Shaping an antibody against a bacterial DUF433 protein

The target was a bacterial protein containing a DUF433 domain, and the sequence used may represent just that part of it.

Target sequence: MFQPTQYNLIQKTPGVCGGNARIRDTRIPVWTLVSFRQQGVSEQELLENYPGLNQQDLTAAWSYYAQHSAEIDQIIADDN

The binder was an antibody Fv with these starting chains: VH: QVQLQQPGAELVKPGASVKLSCKASGYTFSSAYMHWVKQRPGHGLEWIGEIFPSNGGTNYNEKIQKKATLTADKSSSTAFMQLSSLTSEDSAVYYCARDTGSPYFDVWGAGTTVTVSS VL: DILLTQSPAILSVSPGERVSFSCRASQSIEKQLHWYQQRTNGSPRLLIKYADKLESGIPSRFSGSGSGTDFTLSINSVESEDIANYYCQQGKSLPLTFGSGTKLEIK

Folding the sequences together gives this model.
Amino acid sequence: MFQPTQYNLIQKTPGVCGGNARIRDTRIPVWTLVSFRQQGVSEQELLENYPGLNQQDLTAAWSYYAQHSAEIDQIIADDN
Amino acid sequence: QVQLQQPGAELVKPGASVKLSCKASGYTFSSAYMHWVKQRPGHGLEWIGEIFPSNGGTNYNEKIQKKATLTADKSSSTAFMQLSSLTSEDSAVYYCARDTGSPYFDVWGAGTTVTVSS
Amino acid sequence: DILLTQSPAILSVSPGERVSFSCRASQSIEKQLHWYQQRTNGSPRLLIKYADKLESGIPSRFSGSGSGTDFTLSINSVESEDIANYYCQQGKSLPLTFGSGTKLEIK
């Protein structure tokens, strides 16, 4: 069933976060959250460091990564 | 441990330029905005601008005379602010500060004191 | 631009007293108000984020409250190490702005 309140939890905006996918209207890129997770940072620690985020936001970030891994992996690789 | 390292002092002549550095360590440099904040004695804290190191995108405080050019070098994890056409009003402490997307500044450098010789 | 007005300019108190710092925004910034401490010769240090969330490593005697345009930072029992300037900062819109600060002194 399609949810009528499908939030725009992930968006790309030219000039914000370098145009990278970000959480809602925040300035927190999905690739940053993915990179922290890959370094072993827990979800609880992420929420403490990003008090403007909630669990739904993290879930959206992971779902986005699962569907766009090549995009996100490339950004992380280019940054390293 | 997240750290932002800044040189302690710069002495410059009026009309010259100076390039201030802010070397980041302990986090993924491109994951956060880097901001620059000016503090003159008696004038509090004044936001200069920000850079997103992933692509070098910048925003500046348009309410003050634009003197700053912000750049970042991802390979050295270093943010830079070049101040040009210096006058005595540019004598101040200049901080770099990390913003992880909120924006608020959770880590600050120790500041660079710029003295423009009169 | 969003103007932040801090009052008073100076707070003088005795050790152990409760003190409150006021920050008023010229328009609603929801809870996007953050507080910093700056000791003499030090850099600013984040105390409170999002109006009321204590930053990790900050003593629990510090707290924040408010939303919209009226914000308060409180210290429930002042210690000598709390002598400093306190600044509020809004994160709602660019340009980012700071209040002019409140200096905390011991009588």

All structures and binding effects described here were computed rather than measured, and they may be mistaken. Antibody residues carry the prefix H: or L: for the heavy or light chain and are numbered sequentially along each. Residues without a prefix belong to the target.

The site combined loops bearing Cys17, Gly18, Arg27 to Pro29 and Tyr50 to Gly52 with helices bearing Trp31, Thr32, Phe36, Ile75 and Asp79. The heavy chain covered much of it, while the light chain lay against Pro51 and Gly52. Each variant was made from the best design so far, called the reference.

The first replacement was H:serine 102 to glutamate in CDR-H3, where the serine had no stable contact with the target. With glutamate introduced, the predicted affinity rose. H:Glu102 packed against Ile28 and hydrogen-bonded to the backbone of Gly52, although H:Phe52 lost touch with Pro29. The longer side chain probably reached a loop that serine could not, and this variant became the reference.

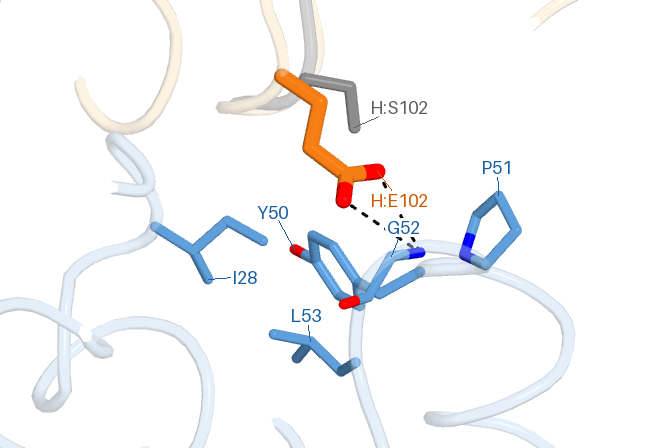
H:serine 102 to glutamate near Ile28, Pro51 and Gly52, with the old side chain in gray, the new one in orange and target residues in blue. Each close-up shows one of several predicted models, with close polar atoms joined by dashes; the text counts only contacts that most of the models share.

The next variant combined H:phenylalanine 52 to tyrosine in CDR-H2 with H:proline 103 to leucine in CDR-H3. The phenylalanine had rested on Cys17 and Gly18, and the proline had no lasting contact. Binding was predicted to be much stronger than that of the reference. H:Tyr52 kept the same packing, H:Leu103 lay against Arg27, and H:Ser31 lost contact with Thr32. Leucine may have helped by covering the arginine's hydrocarbon stem, but neither replacement was tested alone. Both were carried forward.

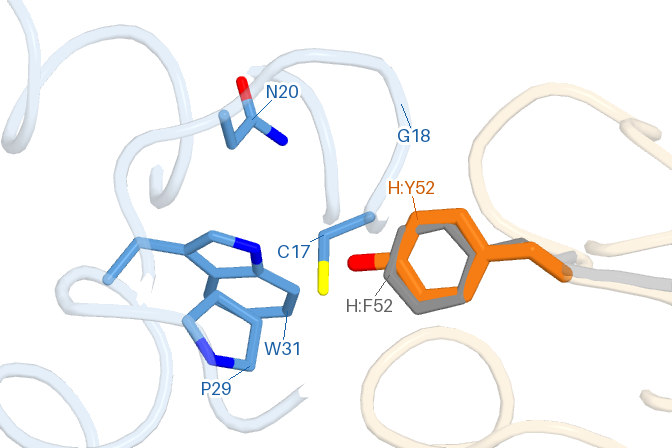
H:phenylalanine 52 to tyrosine beside Cys17, Gly18 and Trp31.

H:aspartate 99 to alanine altered a CDR-H3 residue that formed a salt bridge with Arg27. The prediction placed this variant far below the reference. Alanine made no consistent contact, and H:Glu102 slipped off Pro51. Arg27 had lost a neutralizing partner, the likely reason for the decline, and the aspartate was retained.

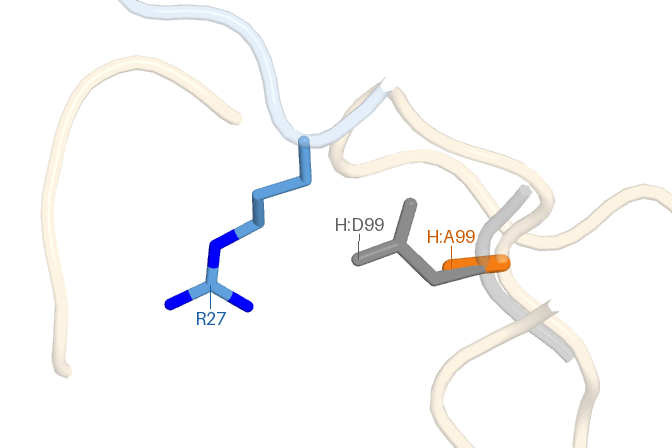
H:aspartate 99 to alanine beside Arg27.

H:tyrosine 52 to aspartate exchanged the ring lying on Cys17 and Gly18 for a short acid. The model expected binding to hold roughly steady. Aspartate only grazed Cys17, and H:Tyr33 lost its hydrogen bond to that residue's backbone. However, H:Ser31 gained packing on Phe36, and the framework residue H:Lys74 formed a salt bridge with Asp79. These gains may have offset the losses. The reference stayed as it was.

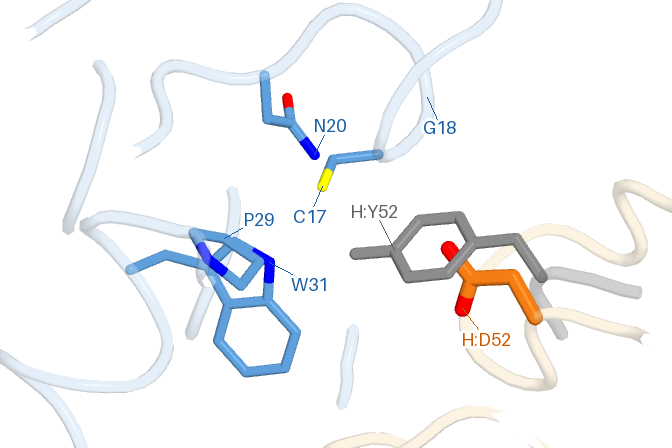
H:tyrosine 52 to aspartate near Cys17 and Gly18.

H:tyrosine 52 to methionine was then paired with H:aspartate 99 to glutamate, changing both the ring on Cys17 and Gly18 and a salt-bridge partner of Arg27. There was reason to expect much weaker binding, and neither replacement was kept. Glutamate preserved the bridge, but methionine found no settled contact. The bond from H:Tyr33 to Cys17 and the packing of H:Glu102 on Pro51 both disappeared. Since position 52 had tolerated losing its ring, the extra length at position 99 was a plausible cause, though the pairing left this unresolved.

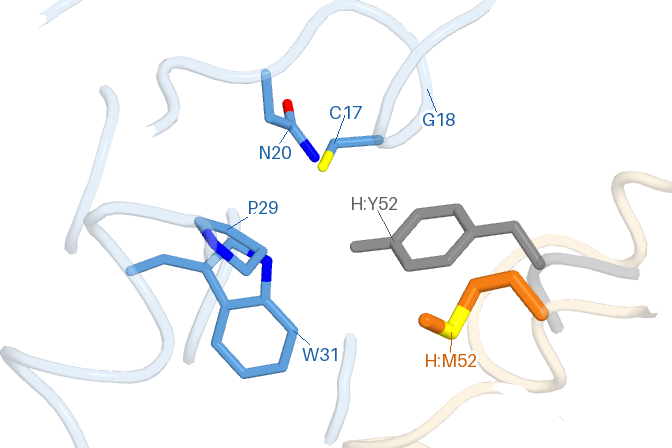
H:tyrosine 52 to methionine near Cys17 and Gly18.

Another variant joined H:tyrosine 33 to lysine in CDR-H1 with L:tyrosine 50 to serine in CDR-L2. The heavy-chain tyrosine had bonded to the Cys17 backbone and leaned on Arg27, while the light-chain one had covered Pro51 and Gly52. Predicted affinity fell far below that of the reference, and the variant was set aside. The complex could not be modelled with confidence, so no new contacts could be assigned. Removing aromatic packing from both chains, or placing a positive charge near Arg27, could have been responsible.

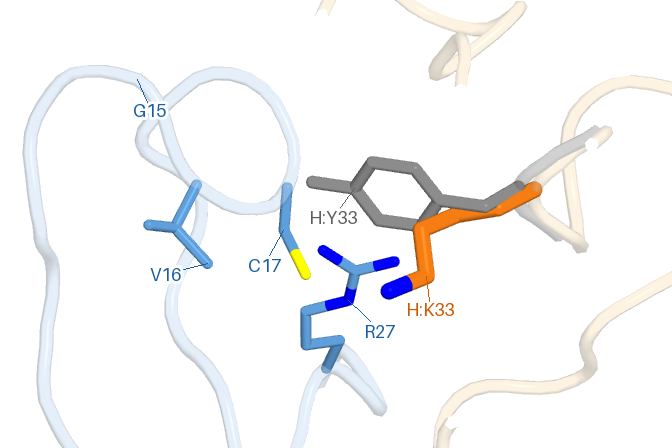
H:tyrosine 33 to lysine, overlaid on the earlier design's pose, near Cys17 and Arg27.

H:serine 54 to histidine changed a CDR-H2 residue that only brushed Asp79. With histidine in place, the computed affinity rose. H:His54 packed against Trp31 and Asp79 and hydrogen-bonded to the latter. An imidazole offers both a flat ring and a hydrogen-bond donor, which probably suited a tryptophan lying beside an acid. This variant became the reference.

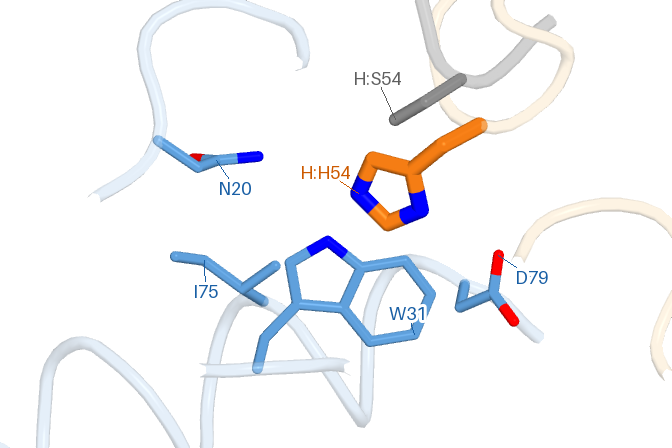
H:serine 54 to histidine beside Trp31, Ile75 and Asp79.

H:glutamate 102 to lysine reversed the charge of a residue that by now packed on Ile28, Tyr50 and Pro51 and bonded to the Gly52 backbone. This variant was predicted to bind far more weakly than the reference, and no reliable arrangement of the complex emerged. Lysine is also long, but it cannot accept a hydrogen bond as a carboxylate does, so reach alone was apparently insufficient. Glutamate remained.

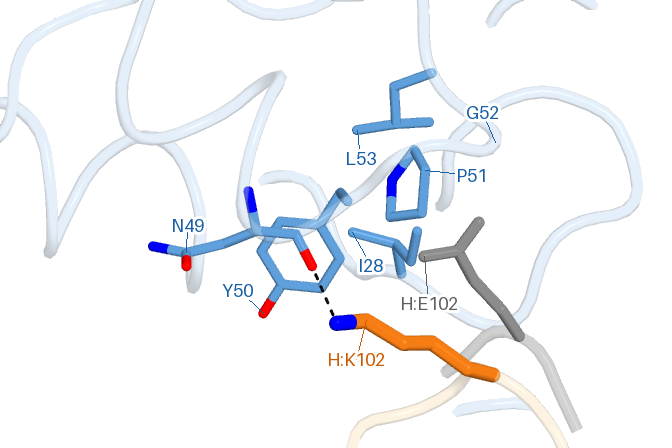
H:glutamate 102 to lysine near Ile28, Tyr50, Pro51 and Gly52.

H:tyrosine 33 to serine was tested together with H:leucine 103 to phenylalanine. Both original residues had packed on Arg27, and the tyrosine had also bonded to Cys17. The calculation put the pair far below the reference, so it was dropped. Phenylalanine still lay on Arg27, but serine had no stable contact. The H:Asp99 salt bridge and the bond from H:His54 to Asp79 were lost, despite new contacts from H:Tyr52 to Pro29 and from H:Asn55 to Gly18. Either replacement could have unsettled the surroundings of the arginine.

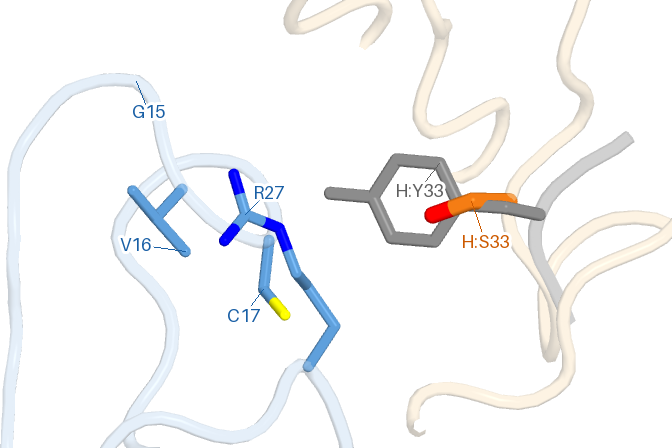
H:tyrosine 33 to serine near Cys17 and Arg27.

H:aspartate 99 to tryptophan came with H:tyrosine 104 to phenylalanine, also in CDR-H3. The aspartate had paired with Arg27, whereas the tyrosine had scarcely reached Pro51. The model expected binding to fall sharply, and the reference stood. Tryptophan packed on Arg27 and phenylalanine on Pro51, while H:Leu103 lost its contact with the arginine. As the alanine variant had suggested, losing the acid was probably costly, although the effect of the phenylalanine could not be separated.

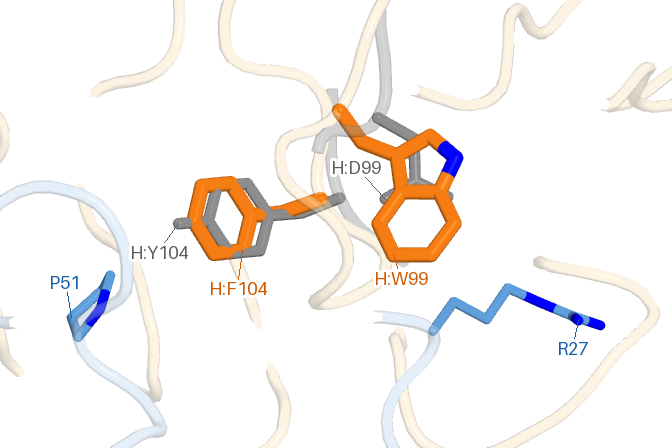
H:aspartate 99 to tryptophan and H:tyrosine 104 to phenylalanine, with Arg27 and Pro51.

H:glutamate 50 to tyrosine, in CDR-H2, changed the other salt-bridge partner of Arg27. The prediction gave reason to expect much weaker binding. The new tyrosine hydrogen-bonded to Arg27, but the H:Asp99 bridge vanished as well. H:Tyr33 traded its bond to the Cys17 backbone for one to the Arg27 backbone, and H:Tyr52 left Gly18. A bulky neutral ring seemed a poor substitute for the charge, and the glutamate was kept.

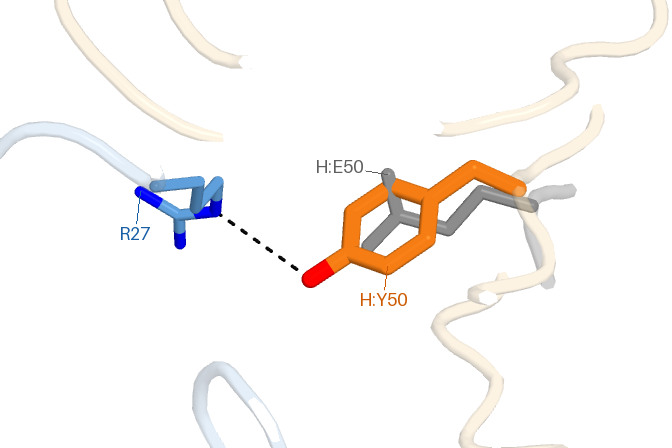
H:glutamate 50 to tyrosine beside Arg27.

H:glycine 101 to arginine added a side chain at a CDR-H3 position that made a backbone-to-backbone hydrogen bond with Arg27. For this variant, predicted affinity dropped steeply relative to the reference. The arginine bonded to the Arg27 backbone and packed along Arg27, Ile28 and Pro29. Elsewhere, H:Tyr52 lost a hydrogen bond to Trp31, and H:His54 lost its packing on Trp31 and Asp79. The added bulk may have shifted the antibody on the site. It was not adopted.

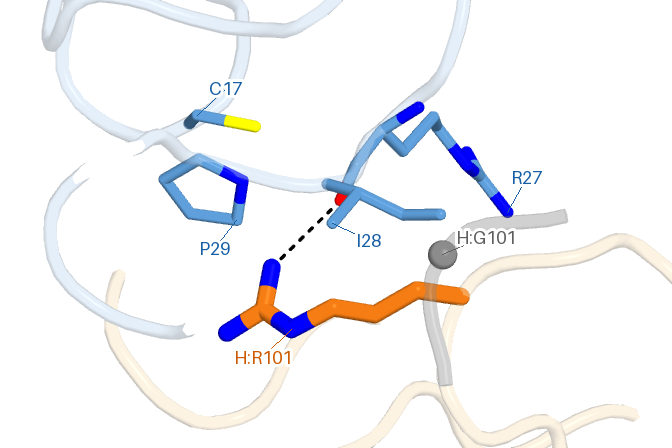
H:glycine 101 to arginine against Arg27, Ile28 and Pro29.

H:aspartate 99 to asparagine kept the shape of the residue bridging to Arg27 while removing its charge. With the amide introduced, the modelled affinity fell markedly. Asparagine made only glancing contact with Arg27, and H:Glu102 lost its packing on Ile28, Tyr50 and Pro51, although H:Tyr33 gained packing on Cys17. So conservative a change pointed to the charge itself as important, perhaps also in positioning CDR-H3. Aspartate again stayed.

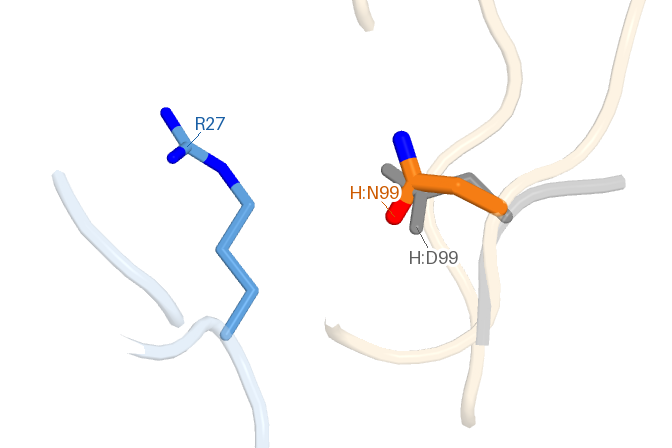
H:aspartate 99 to asparagine beside Arg27.

H:serine 31 to valine in CDR-H1 was combined with L:lysine 53 to leucine in CDR-L2. The serine had lightly touched Thr32 and Phe36, and the lysine had hydrogen-bonded to the Pro51 backbone. Binding was predicted to be stronger than that of the reference, and both replacements were carried forward. H:Val31 packed on Trp31, Thr32 and Phe36, L:Leu53 only skimmed Pro51, and H:Lys74 gained a bond to the Asp79 backbone. Valine's branched, nonpolar side chain plausibly suited this largely aromatic patch, though its contribution was not isolated.

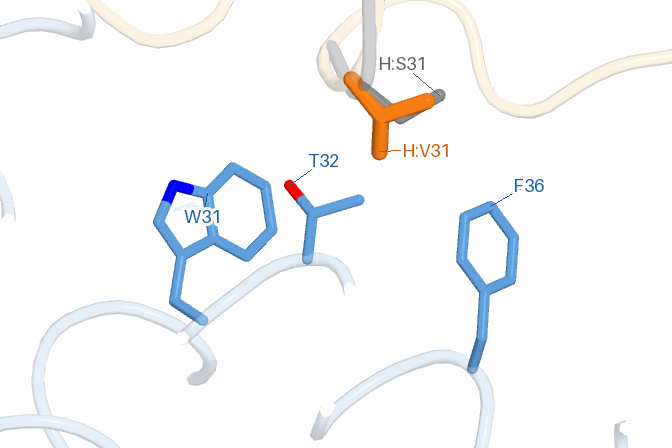
H:serine 31 to valine against Trp31, Thr32 and Phe36.

H:glycine 101 to valine placed a compact branched side chain on the residue whose backbone bonded to that of Arg27. The prediction put this variant far below the reference. Valine packed on Arg27, Ile28 and Tyr50, and H:Tyr33 gained a bond to Arg27, but the bond between the backbones was gone. H:Glu102 also left Pro51, and L:Tyr50 left Gly52. Taken with the arginine variant, this suggested that glycine's small size or flexibility let the loop sit close. The glycine was retained.

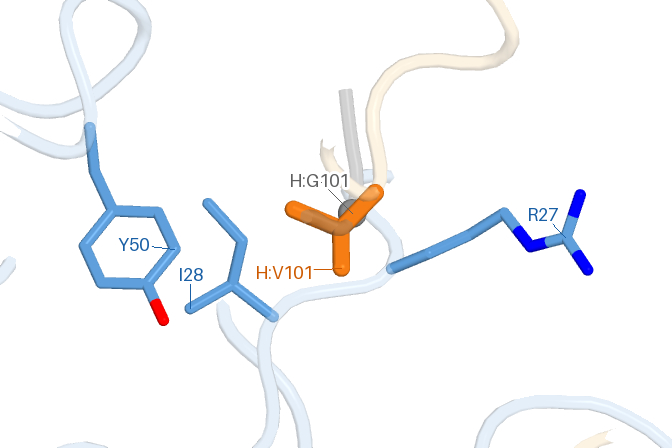
H:glycine 101 to valine near Arg27, Ile28 and Tyr50.

The best design overall therefore carried H:Val31, H:Tyr52, H:His54, H:Glu102, H:Leu103 and L:Leu53. It was predicted to bind far better than the starting antibody, and its interface was modelled with confidence.

Final sequences: VH: QVQLQQPGAELVKPGASVKLSCKASGYTFSVAYMHWVKQRPGHGLEWIGEIYPHNGGTNYNEKIQKKATLTADKSSSTAFMQLSSLTSEDSAVYYCARDTGELYFDVWGAGTTVTVSS VL: DILLTQSPAILSVSPGERVSFSCRASQSIEKQLHWYQQRTNGSPRLLIKYADLLESGIPSRFSGSGSGTDFTLSINSVESEDIANYYCQQGKSLPLTFGSGTKLEIK

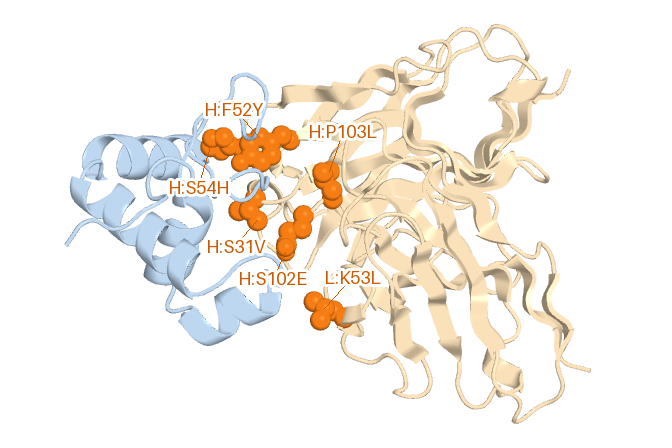
The final complex, with the target in pale blue, the antibody in pale orange and side chains that differ from the start as orange spheres.

For this target, the predictions favored a binder organized around Arg27, with H:Glu50 and H:Asp99 supplying negative charge and H:Gly101 meeting its backbone. H:Tyr33 and H:Leu103 packed against it, though they were only changed alongside other residues. H:Asp99 was not among the firm contacts of the final model, yet every variant that replaced it was predicted to bind much worse. Around this center, the predictions favored glutamate at H:102 to reach the Gly52 backbone, histidine at H:54 against Trp31 and Asp79, and probably a small nonpolar residue at H:31 against Phe36. Position H:52 was more forgiving, accepting either tyrosine or aspartate. The changes to avoid were neutralizing either acid near Arg27, adding a side chain at H:101 and putting a positive charge at H:102, and replacing H:Tyr33 also appeared risky. New contacts tended to help where the original residue had touched little, and did not make up for disturbing the arrangement around Arg27.